Client: The target is bacterial acyl carrier protein 2: MTETEILERIRSIFQENFAIDPARVTPEAHLFEELDLDSIDAVDLAIKLQEMTGRRIKPEEFKSVRTVGDVIGAVQSLLAA

The starting antibody Fv is: VH: QVQLVQSGAEVKKPGASVKVSCKASGYTFTRYFIHWVRQAPGQGLEWMGRIRPRSGSTKYAPRLQDRVTMTRDTSTSTVYMELSSLRSEDTAVYYCARDLRSPSSTFDVWGQGTTVTVSS VL: DVVMTQSPLSLPVTLGQPASISCKSSQSLLVSTGVNFLNWFQQRPGQSPRRLIYKASIRASGVPDRFSGSGSGTDFTLKISRVEAEDVGVYYCMQDLHPRYTFGQGTRLEIK

This is the structural model for those sequences.
Amino acid sequence: MTETEILERIRSIFQENFAIDPARVTPEAHLFEELDLDSIDAVDLAIKLQEMTGRRIKPEEFKSVRTVGDVIGAVQSLLAA
Amino acid sequence: QVQLVQSGAEVKKPGASVKVSCKASGYTFTRYFIHWVRQAPGQGLEWMGRIRPRSGSTKYAPRLQDRVTMTRDTSTSTVYMELSSLRSEDTAVYYCARDLRSPSSTFDVWGQGTTVTVSS
Amino acid sequence: DVVMTQSPLSLPVTLGQPASISCKSSQSLLVSTGVNFLNWFQQRPGQSPRRLIYKASIRASGVPDRFSGSGSGTDFTLKISRVEAEDVGVYYCMQDLHPRYTFGQGTRLEIK
Repeated sequence: MTETEILERIRSIFQENFAIDPARVTPEAHLFEELDLDSIDAVDLAIKLQEMTGRRIKPEEFKSVRTVGDVIGAVQSLLAA
Repeated sequence: QVQLVQSGAEVKKPGASVKVSCKASGYTFTRYFIHWVRQAPGQGLEWMGRIRPRSGSTKYAPRLQDRVTMTRDTSTSTVYMELSSLRSEDTAVYYCARDLRSPSSTFDVWGQGTTVTVSS
Repeated sequence: DVVMTQSPLSLPVTLGQPASISCKSSQSLLVSTGVNFLNWFQQRPGQSPRRLIYKASIRASGVPDRFSGSGSGTDFTLKISRVEAEDVGVYYCMQDLHPRYTFGQGTRLEIK
């Protein structure tokens, strides 16, 4: 998947599951500080990313994720493996 | 019809607490954030904080963080804002407003306001 | 927190003449999708605030076309092409990019 395709899929996940407008979902956006995701949302996001990639995501891999760009990078790494 | 209906006016003594309610109707309560904004007489609008009704997650203005508490009851589609250790400068009209975190919906609906008067 | 600075704070205007209000933010409100997270509200005496403009330039439903918003990044302007008596009130800009939303100080529009 291209970076653009990953971002579009992430925007769909955020809109459908978290009620976040796609216009707010930019690579720079902070997941918790700006997009107001909470711990429930973080679990839901991990589940949706596992569905999207077909790969398991370990909690420690998400520990350092702060921005949408970090999520894109994590998805790219999972798909490259 | 989308509405936010707030509880009635309150008169309080310094040091007391006040709890203002905001009842939502006409939309899916859990999909929108509820923010609280206050306005002292003759003054501008001051953002106080917001709550996410789905989870109860809150974020408050730093100046009020130690005195404000926001809660919700999803069964009644109602948000509460409680301000403790009241001072005369807390005299204001308190508004709730909804937000889907989308530019097109930010504060598209406001409550009617609740006047809180703090006097000795 | 993002500081929003309005000018002027008081704006006496002759009926039928244009009015212009400036709003500056301490941080850019423009994101990579091309959207500016800047709103304008009107508060008539004794009423709750009413949204006029969102995304810096888009009129909310029911807002007359004499109101327009412009600007990008850190500098924004609200214009009223021909002020009417019903336009008396206080006008606020507000940023909604960062979760602790912040308002300008307000601009009081009065008919002189």

All structures and binding effects here are predictions from computer-built interfaces, not measurements.

Numbering sequentially along the antibody's heavy chain (HC) and light chain (LC), what does HC Arg101Glu do?

Consultant: This mutant is predicted to bind worse than the start, our baseline. HC Arg101, in CDR-H3, hydrogen bonds to the backbone of target Phe18, Leu35 and Asp36 and rests against target Ile20. Glutamate gives no reliable pose, but it cannot donate those bonds, and its charge probably suits this acidic surface poorly.

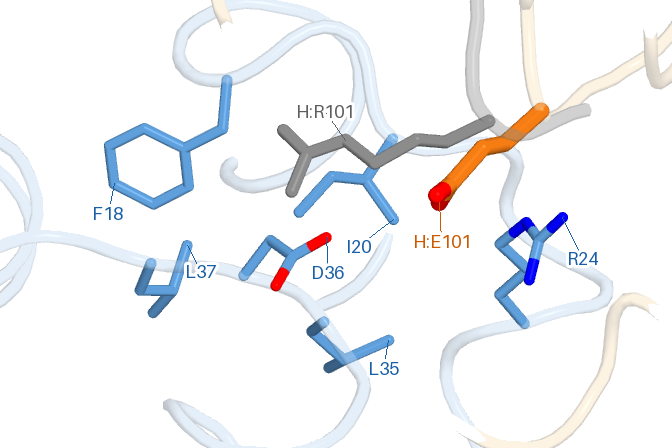
HC Arg101Glu overlaid on the earlier pose, with the old side chain gray, the new one orange, and target residues including Phe18, Leu35 and Asp36 blue. The close-ups each come from a single predicted structure, whose polar contacts are dashed; the description keeps to bonds found in a majority of the models.

Client: What about LC Tyr101Trp, in CDR-L3?

Consultant: Predicted binding is worse. The tyrosine only grazes target Arg24, and the tryptophan mutant cannot be placed with confidence. The larger ring may be hard to accommodate, though so faint a contact explains little.

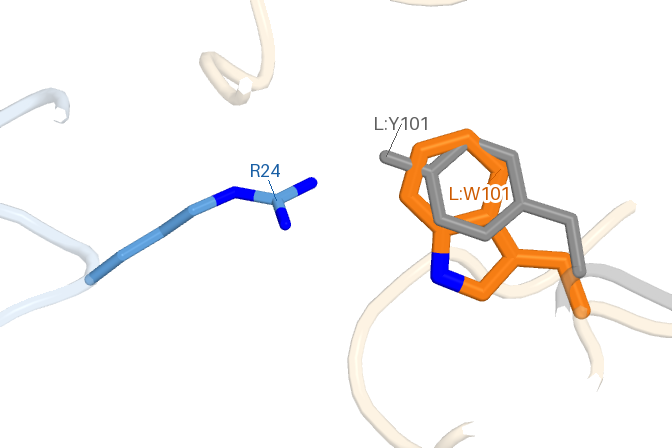
LC Tyr101Trp beside target Arg24.

Client: How does HC Arg52Lys fare?

Consultant: It is predicted to bind better and becomes the baseline. The CDR-H2 arginine hydrogen bonds to the backbone of target Asp36 and forms a salt bridge with target Asp41. Lysine keeps these, lies against target Asp36 and adds a bridge to target Asp38. Its compact charged tip seems to fit the acidic cluster better, although HC Lys59 loses a bond to the backbone of target Glu33.

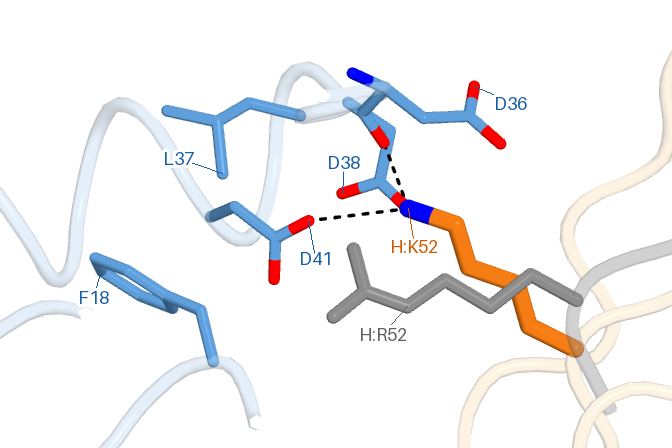
HC Arg52Lys with target Asp36, Asp38 and Asp41.

Client: And LC Val31Phe, in CDR-L1?

Consultant: That one is predicted to bind far worse. Valine lightly brushes target Ala23 and Thr26. Phenylalanine presses against target Ala23 and Arg24, while LC Phe37 loses its contact with that alanine. The added ring may disrupt its neighbour's packing, and a new contact between HC Ser55 and target Ile40 does not compensate.

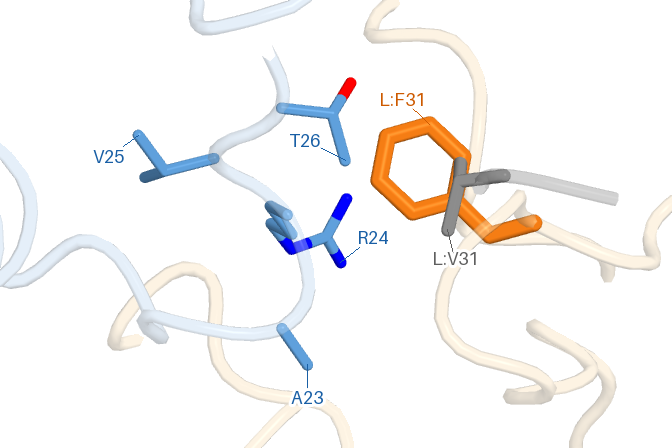
LC Val31Phe with target Ala23, Arg24 and Thr26.

Client: What happens with HC Arg101Asn?

Consultant: The prediction is far worse binding. In this baseline, the arginine's backbone bonds to that of target Asp21, and its charge sits near target Arg24. Removing a like charge might look helpful, yet asparagine yields no dependable pose. It may be too short to replace arginine as a hydrogen bond donor.

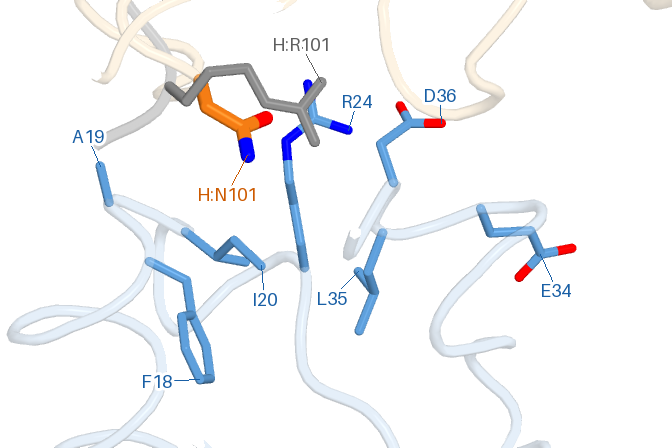
HC Arg101Asn with target residues including Ile20, Arg24 and Leu35.

Client: In the same loop, what does HC Pro103Lys do?

Consultant: It is predicted to bind better, so it joins HC Arg52Lys in the baseline. Proline and lysine each just skim target Asp21, so the contacts do not explain the gain. Extra positive charge near an acidic target, or a freer backbone, could contribute.

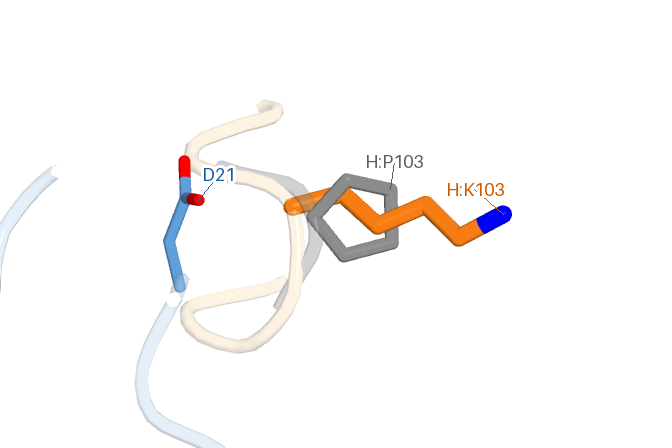
HC Pro103Lys beside target Asp21.

Client: How about HC Arg101Tyr?

Consultant: This mutant is predicted to bind much worse. Tyrosine lies against target Ile20 and Arg24 but lacks the arginine's bonds to the backbone of target Asp21 and Leu35. HC Ser104 also loses its packing against target Asp21 and its bond to target Arg24. Aromatic bulk apparently cannot replace this polar network.

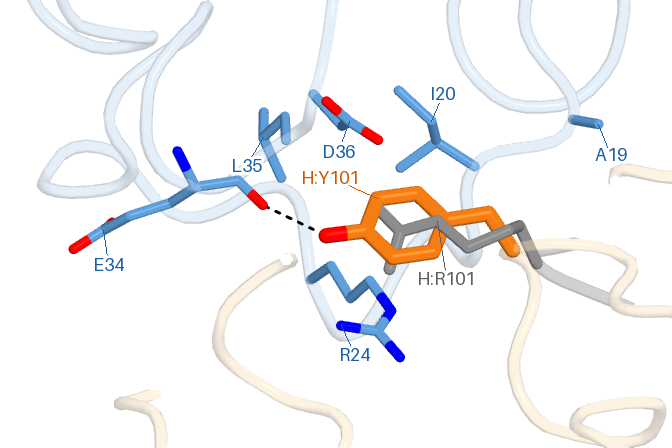
HC Arg101Tyr with target residues including Ile20, Arg24 and Leu35.

Client: What is the effect of LC Thr33Lys?

Consultant: Binding is predicted to be worse. This CDR-L1 threonine sits against target Ala23 and hydrogen bonds to its backbone. Lysine keeps the packing, loses the bond and reaches target Arg11, where the like charges probably repel. Even an acidic protein has positive spots.

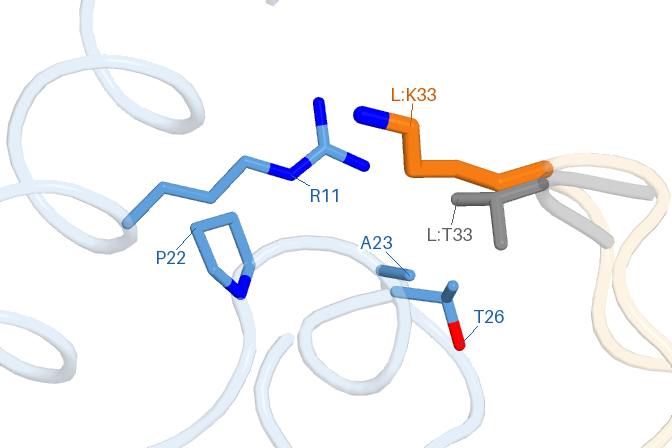
LC Thr33Lys with target Arg11, Pro22, Ala23 and Thr26.

Client: And HC Ser104Arg, in CDR-H3?

Consultant: It is predicted to bind far worse. Serine hydrogen bonds to target Asp21 and Arg24, whereas arginine finds no lasting partner. Contacts shift elsewhere, including a new salt bridge from HC Arg54 to target Asp44, without making up the loss. The site seems to need a small polar group.

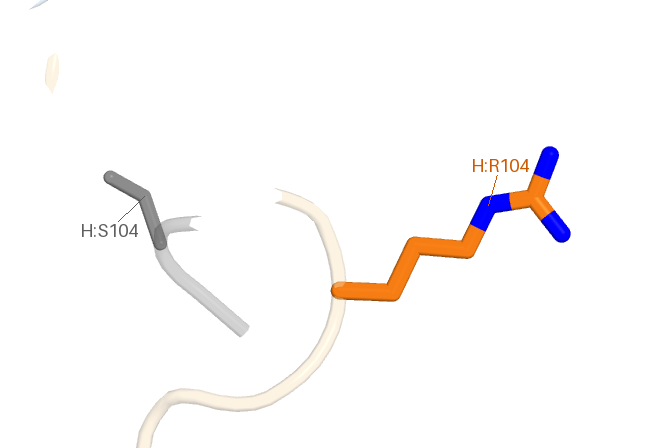
HC Ser104Arg with the old binder overlaid on the new pose and no target residue near enough to draw.

Client: What does HC Lys52Phe give?

Consultant: Far worse predicted binding. Lysine pairs with target Asp38 and Asp41 and bonds to the backbone of target Asp36. No trustworthy pose emerges for phenylalanine, whose ring offers neither charge nor a hydrogen bond donor. That likely leaves the acidic cluster without a key partner.

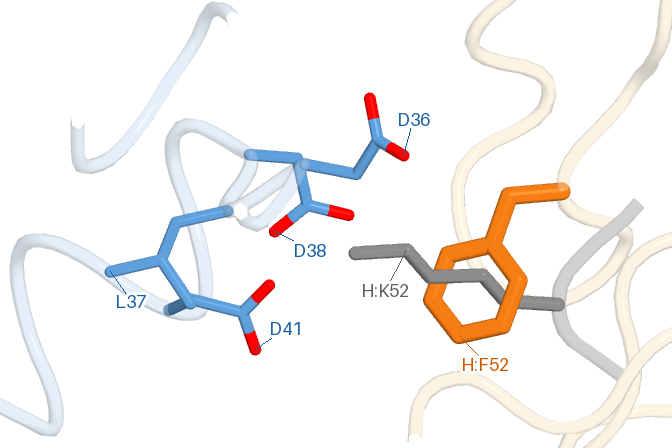
HC Lys52Phe with target Asp36, Leu37, Asp38 and Asp41.

Client: How does LC Pro99Ser compare?

Consultant: It is predicted to bind better and is carried into the baseline. The CDR-L3 proline rests against target Glu33, Glu34 and Asp36. Serine stays against the aspartate and hydrogen bonds to the backbone of target Glu33, partly through its own backbone. Unlike proline, it has a backbone NH and a hydroxyl, which may explain the gain. HC Lys59 also gains a bond to the backbone of target Phe32, and LC Leu97 meets target Glu34, while LC Val35 eases off target Ala23.

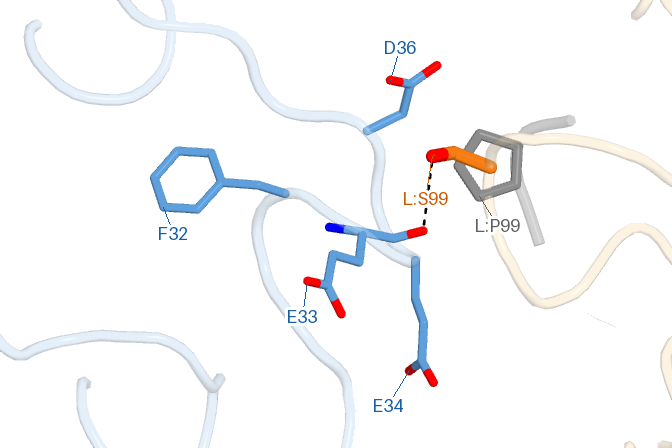
LC Pro99Ser with target Phe32, Glu33, Glu34 and Asp36.

Client: What about HC Ser55Lys, in CDR-H2?

Consultant: Predicted binding is about the same, so the baseline keeps serine. Serine scarcely reaches target Asp38, while lysine contacts target Ile40 and forms a salt bridge with target Asp44. The cost of ordering and dehydrating a flexible side chain may cancel that benefit.

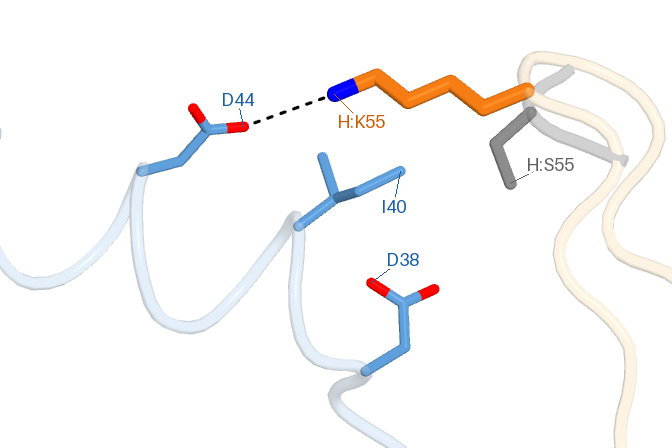
HC Ser55Lys with target Asp38, Ile40 and Asp44.

Client: And LC His98Lys, in CDR-L3?

Consultant: It is predicted to bind about as well as the baseline and is not kept. Either residue lies against target Glu34, and lysine adds a salt bridge to it. Water competes for surface charges, so the pairing may bring little net gain.

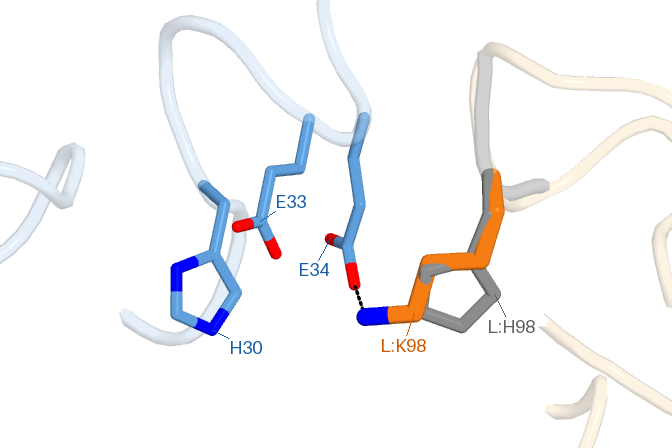
LC His98Lys with target His30, Glu33 and Glu34.

Client: What does LC Val35Tyr do?

Consultant: Predicted binding is essentially unchanged, and valine stays. Tyrosine turns a glancing CDR-L1 contact with target Ala23 into firmer packing, but LC Leu97 loses its contact with target Glu34. These changes may offset each other.

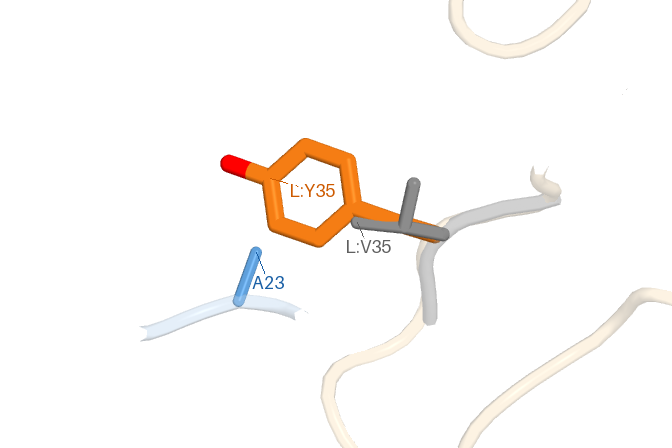
LC Val35Tyr beside target Ala23.

Client: How does HC Ser104Asp fare?

Consultant: This mutant is predicted to bind worse. Aspartate trades serine's hydrogen bonds for a salt bridge with target Arg24, but brings negative charge close to target Asp21. HC Arg101 also loses its bond to the backbone of target Leu35. Taken with the arginine mutant, this suggests that a neutral residue sits best between these opposite charges.

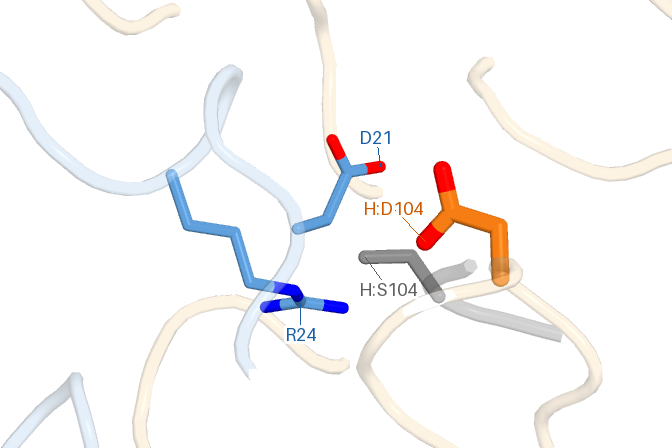
HC Ser104Asp with target Asp21 and Arg24.

Client: What happens with LC Val31His?

Consultant: It is predicted to bind far worse. Valine now nestles against target Thr26, and the histidine mutant has no convincing pose. Since phenylalanine also fares badly here, the space probably suits a small side chain better than a ring.

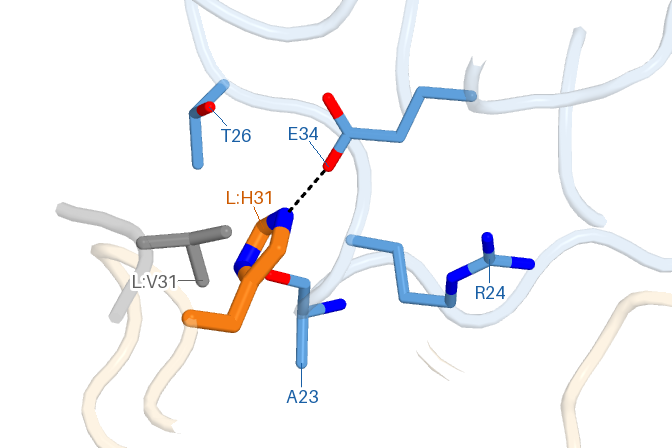
LC Val31His with target Ala23, Arg24, Thr26 and Glu34.

Client: What about HC Arg50Asn, in CDR-H2?

Consultant: Much worse binding is predicted. Arginine forms a salt bridge with target Asp36, while the shorter, neutral asparagine holds no stable contact. HC Phe33 and HC Arg101 pick up contacts with that aspartate, but LC Ser32 loses its bond to target Glu28, and LC Leu97 and LC His98 leave target Glu34. The original bridge may help position both chains.

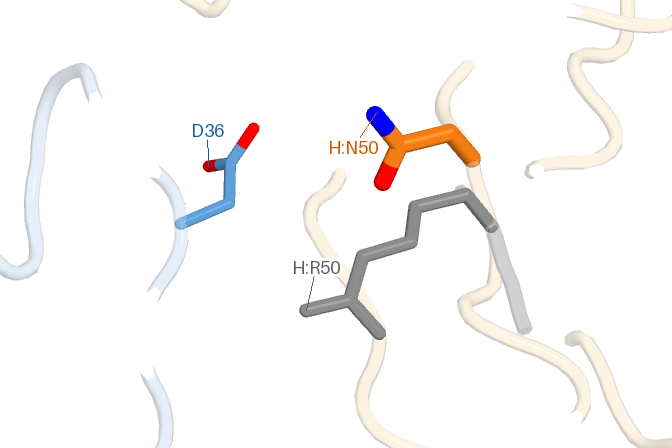
HC Arg50Asn beside target Asp36.

Client: And HC Arg50His?

Consultant: It is predicted to bind worse, so arginine stays. Histidine hardly reaches target Asp36, and the salt bridge from this position disappears. HC Phe33, HC Arg101 and LC Ser99 form new interactions with the aspartate, but HC Arg101 gives up the backbone of target Leu35. Both replacements suggest that arginine's reach and charge matter here.

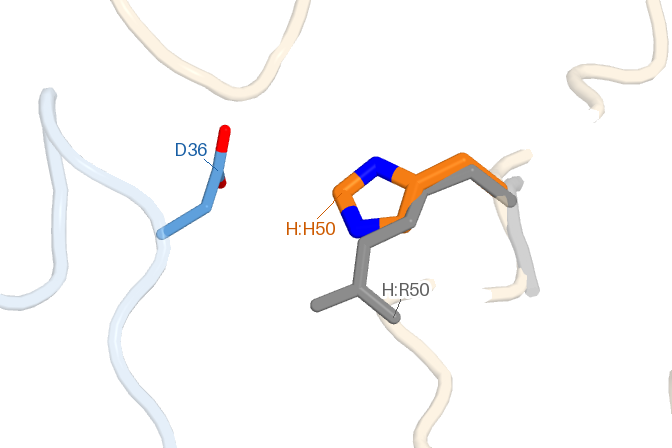
HC Arg50His beside target Asp36.

Client: Which design comes out best overall?

Consultant: The one carrying HC Arg52Lys + HC Pro103Lys + LC Pro99Ser. It is predicted to bind far better than the start, and its interface is modelled with confidence.

Its sequence is: VH: QVQLVQSGAEVKKPGASVKVSCKASGYTFTRYFIHWVRQAPGQGLEWMGRIKPRSGSTKYAPRLQDRVTMTRDTSTSTVYMELSSLRSEDTAVYYCARDLRSKSSTFDVWGQGTTVTVSS VL: DVVMTQSPLSLPVTLGQPASISCKSSQSLLVSTGVNFLNWFQQRPGQSPRRLIYKASIRASGVPDRFSGSGSGTDFTLKISRVEAEDVGVYYCMQDLHSRYTFGQGTRLEIK

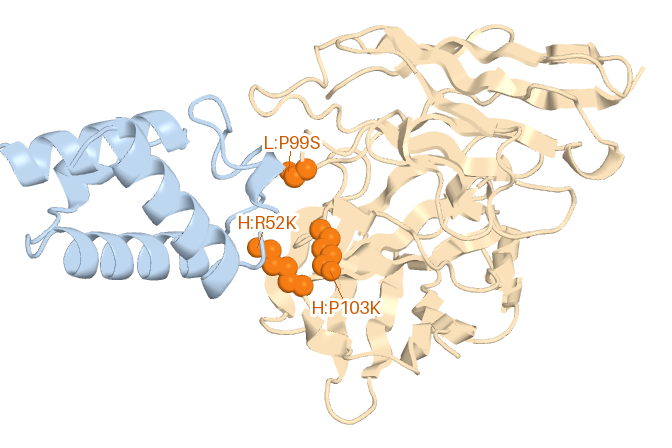
The whole final complex, with the target pale blue, the binder pale orange and the side chains that differ from the start as orange spheres.

Client: What does this target want from a binder?

Consultant: The predictions favor well-placed positive charge at the acidic cluster: HC Arg50 and HC Lys59 against target Asp36, and HC Lys52 against target Asp38 and Asp41. In CDR-H3 they favor HC Arg101, a long hydrogen bond donor to the target backbone, and small, neutral HC Ser104 between target Asp21 and Arg24. Lysine is preferred to proline at HC 103, for unclear reasons.

On the light chain, they favor compact residues: LC Val31 against target Thr26, with LC Thr33 and LC Ser99 bonding to the backbone of target Ala23 and Glu33, respectively. LC Phe37 and LC Asp96 engage target Arg24, and LC Lys55 pairs with target Asp21, though no mutant tests them.

The predictions argue against rings at LC 31 or HC 52, charge at HC 104, lysine near target Arg11, and replacing HC Arg50 or HC Arg101. Extra salt bridges from HC 55 or LC 98 leave predicted binding about level, so where a charge sits appears to matter more than how much charge is added.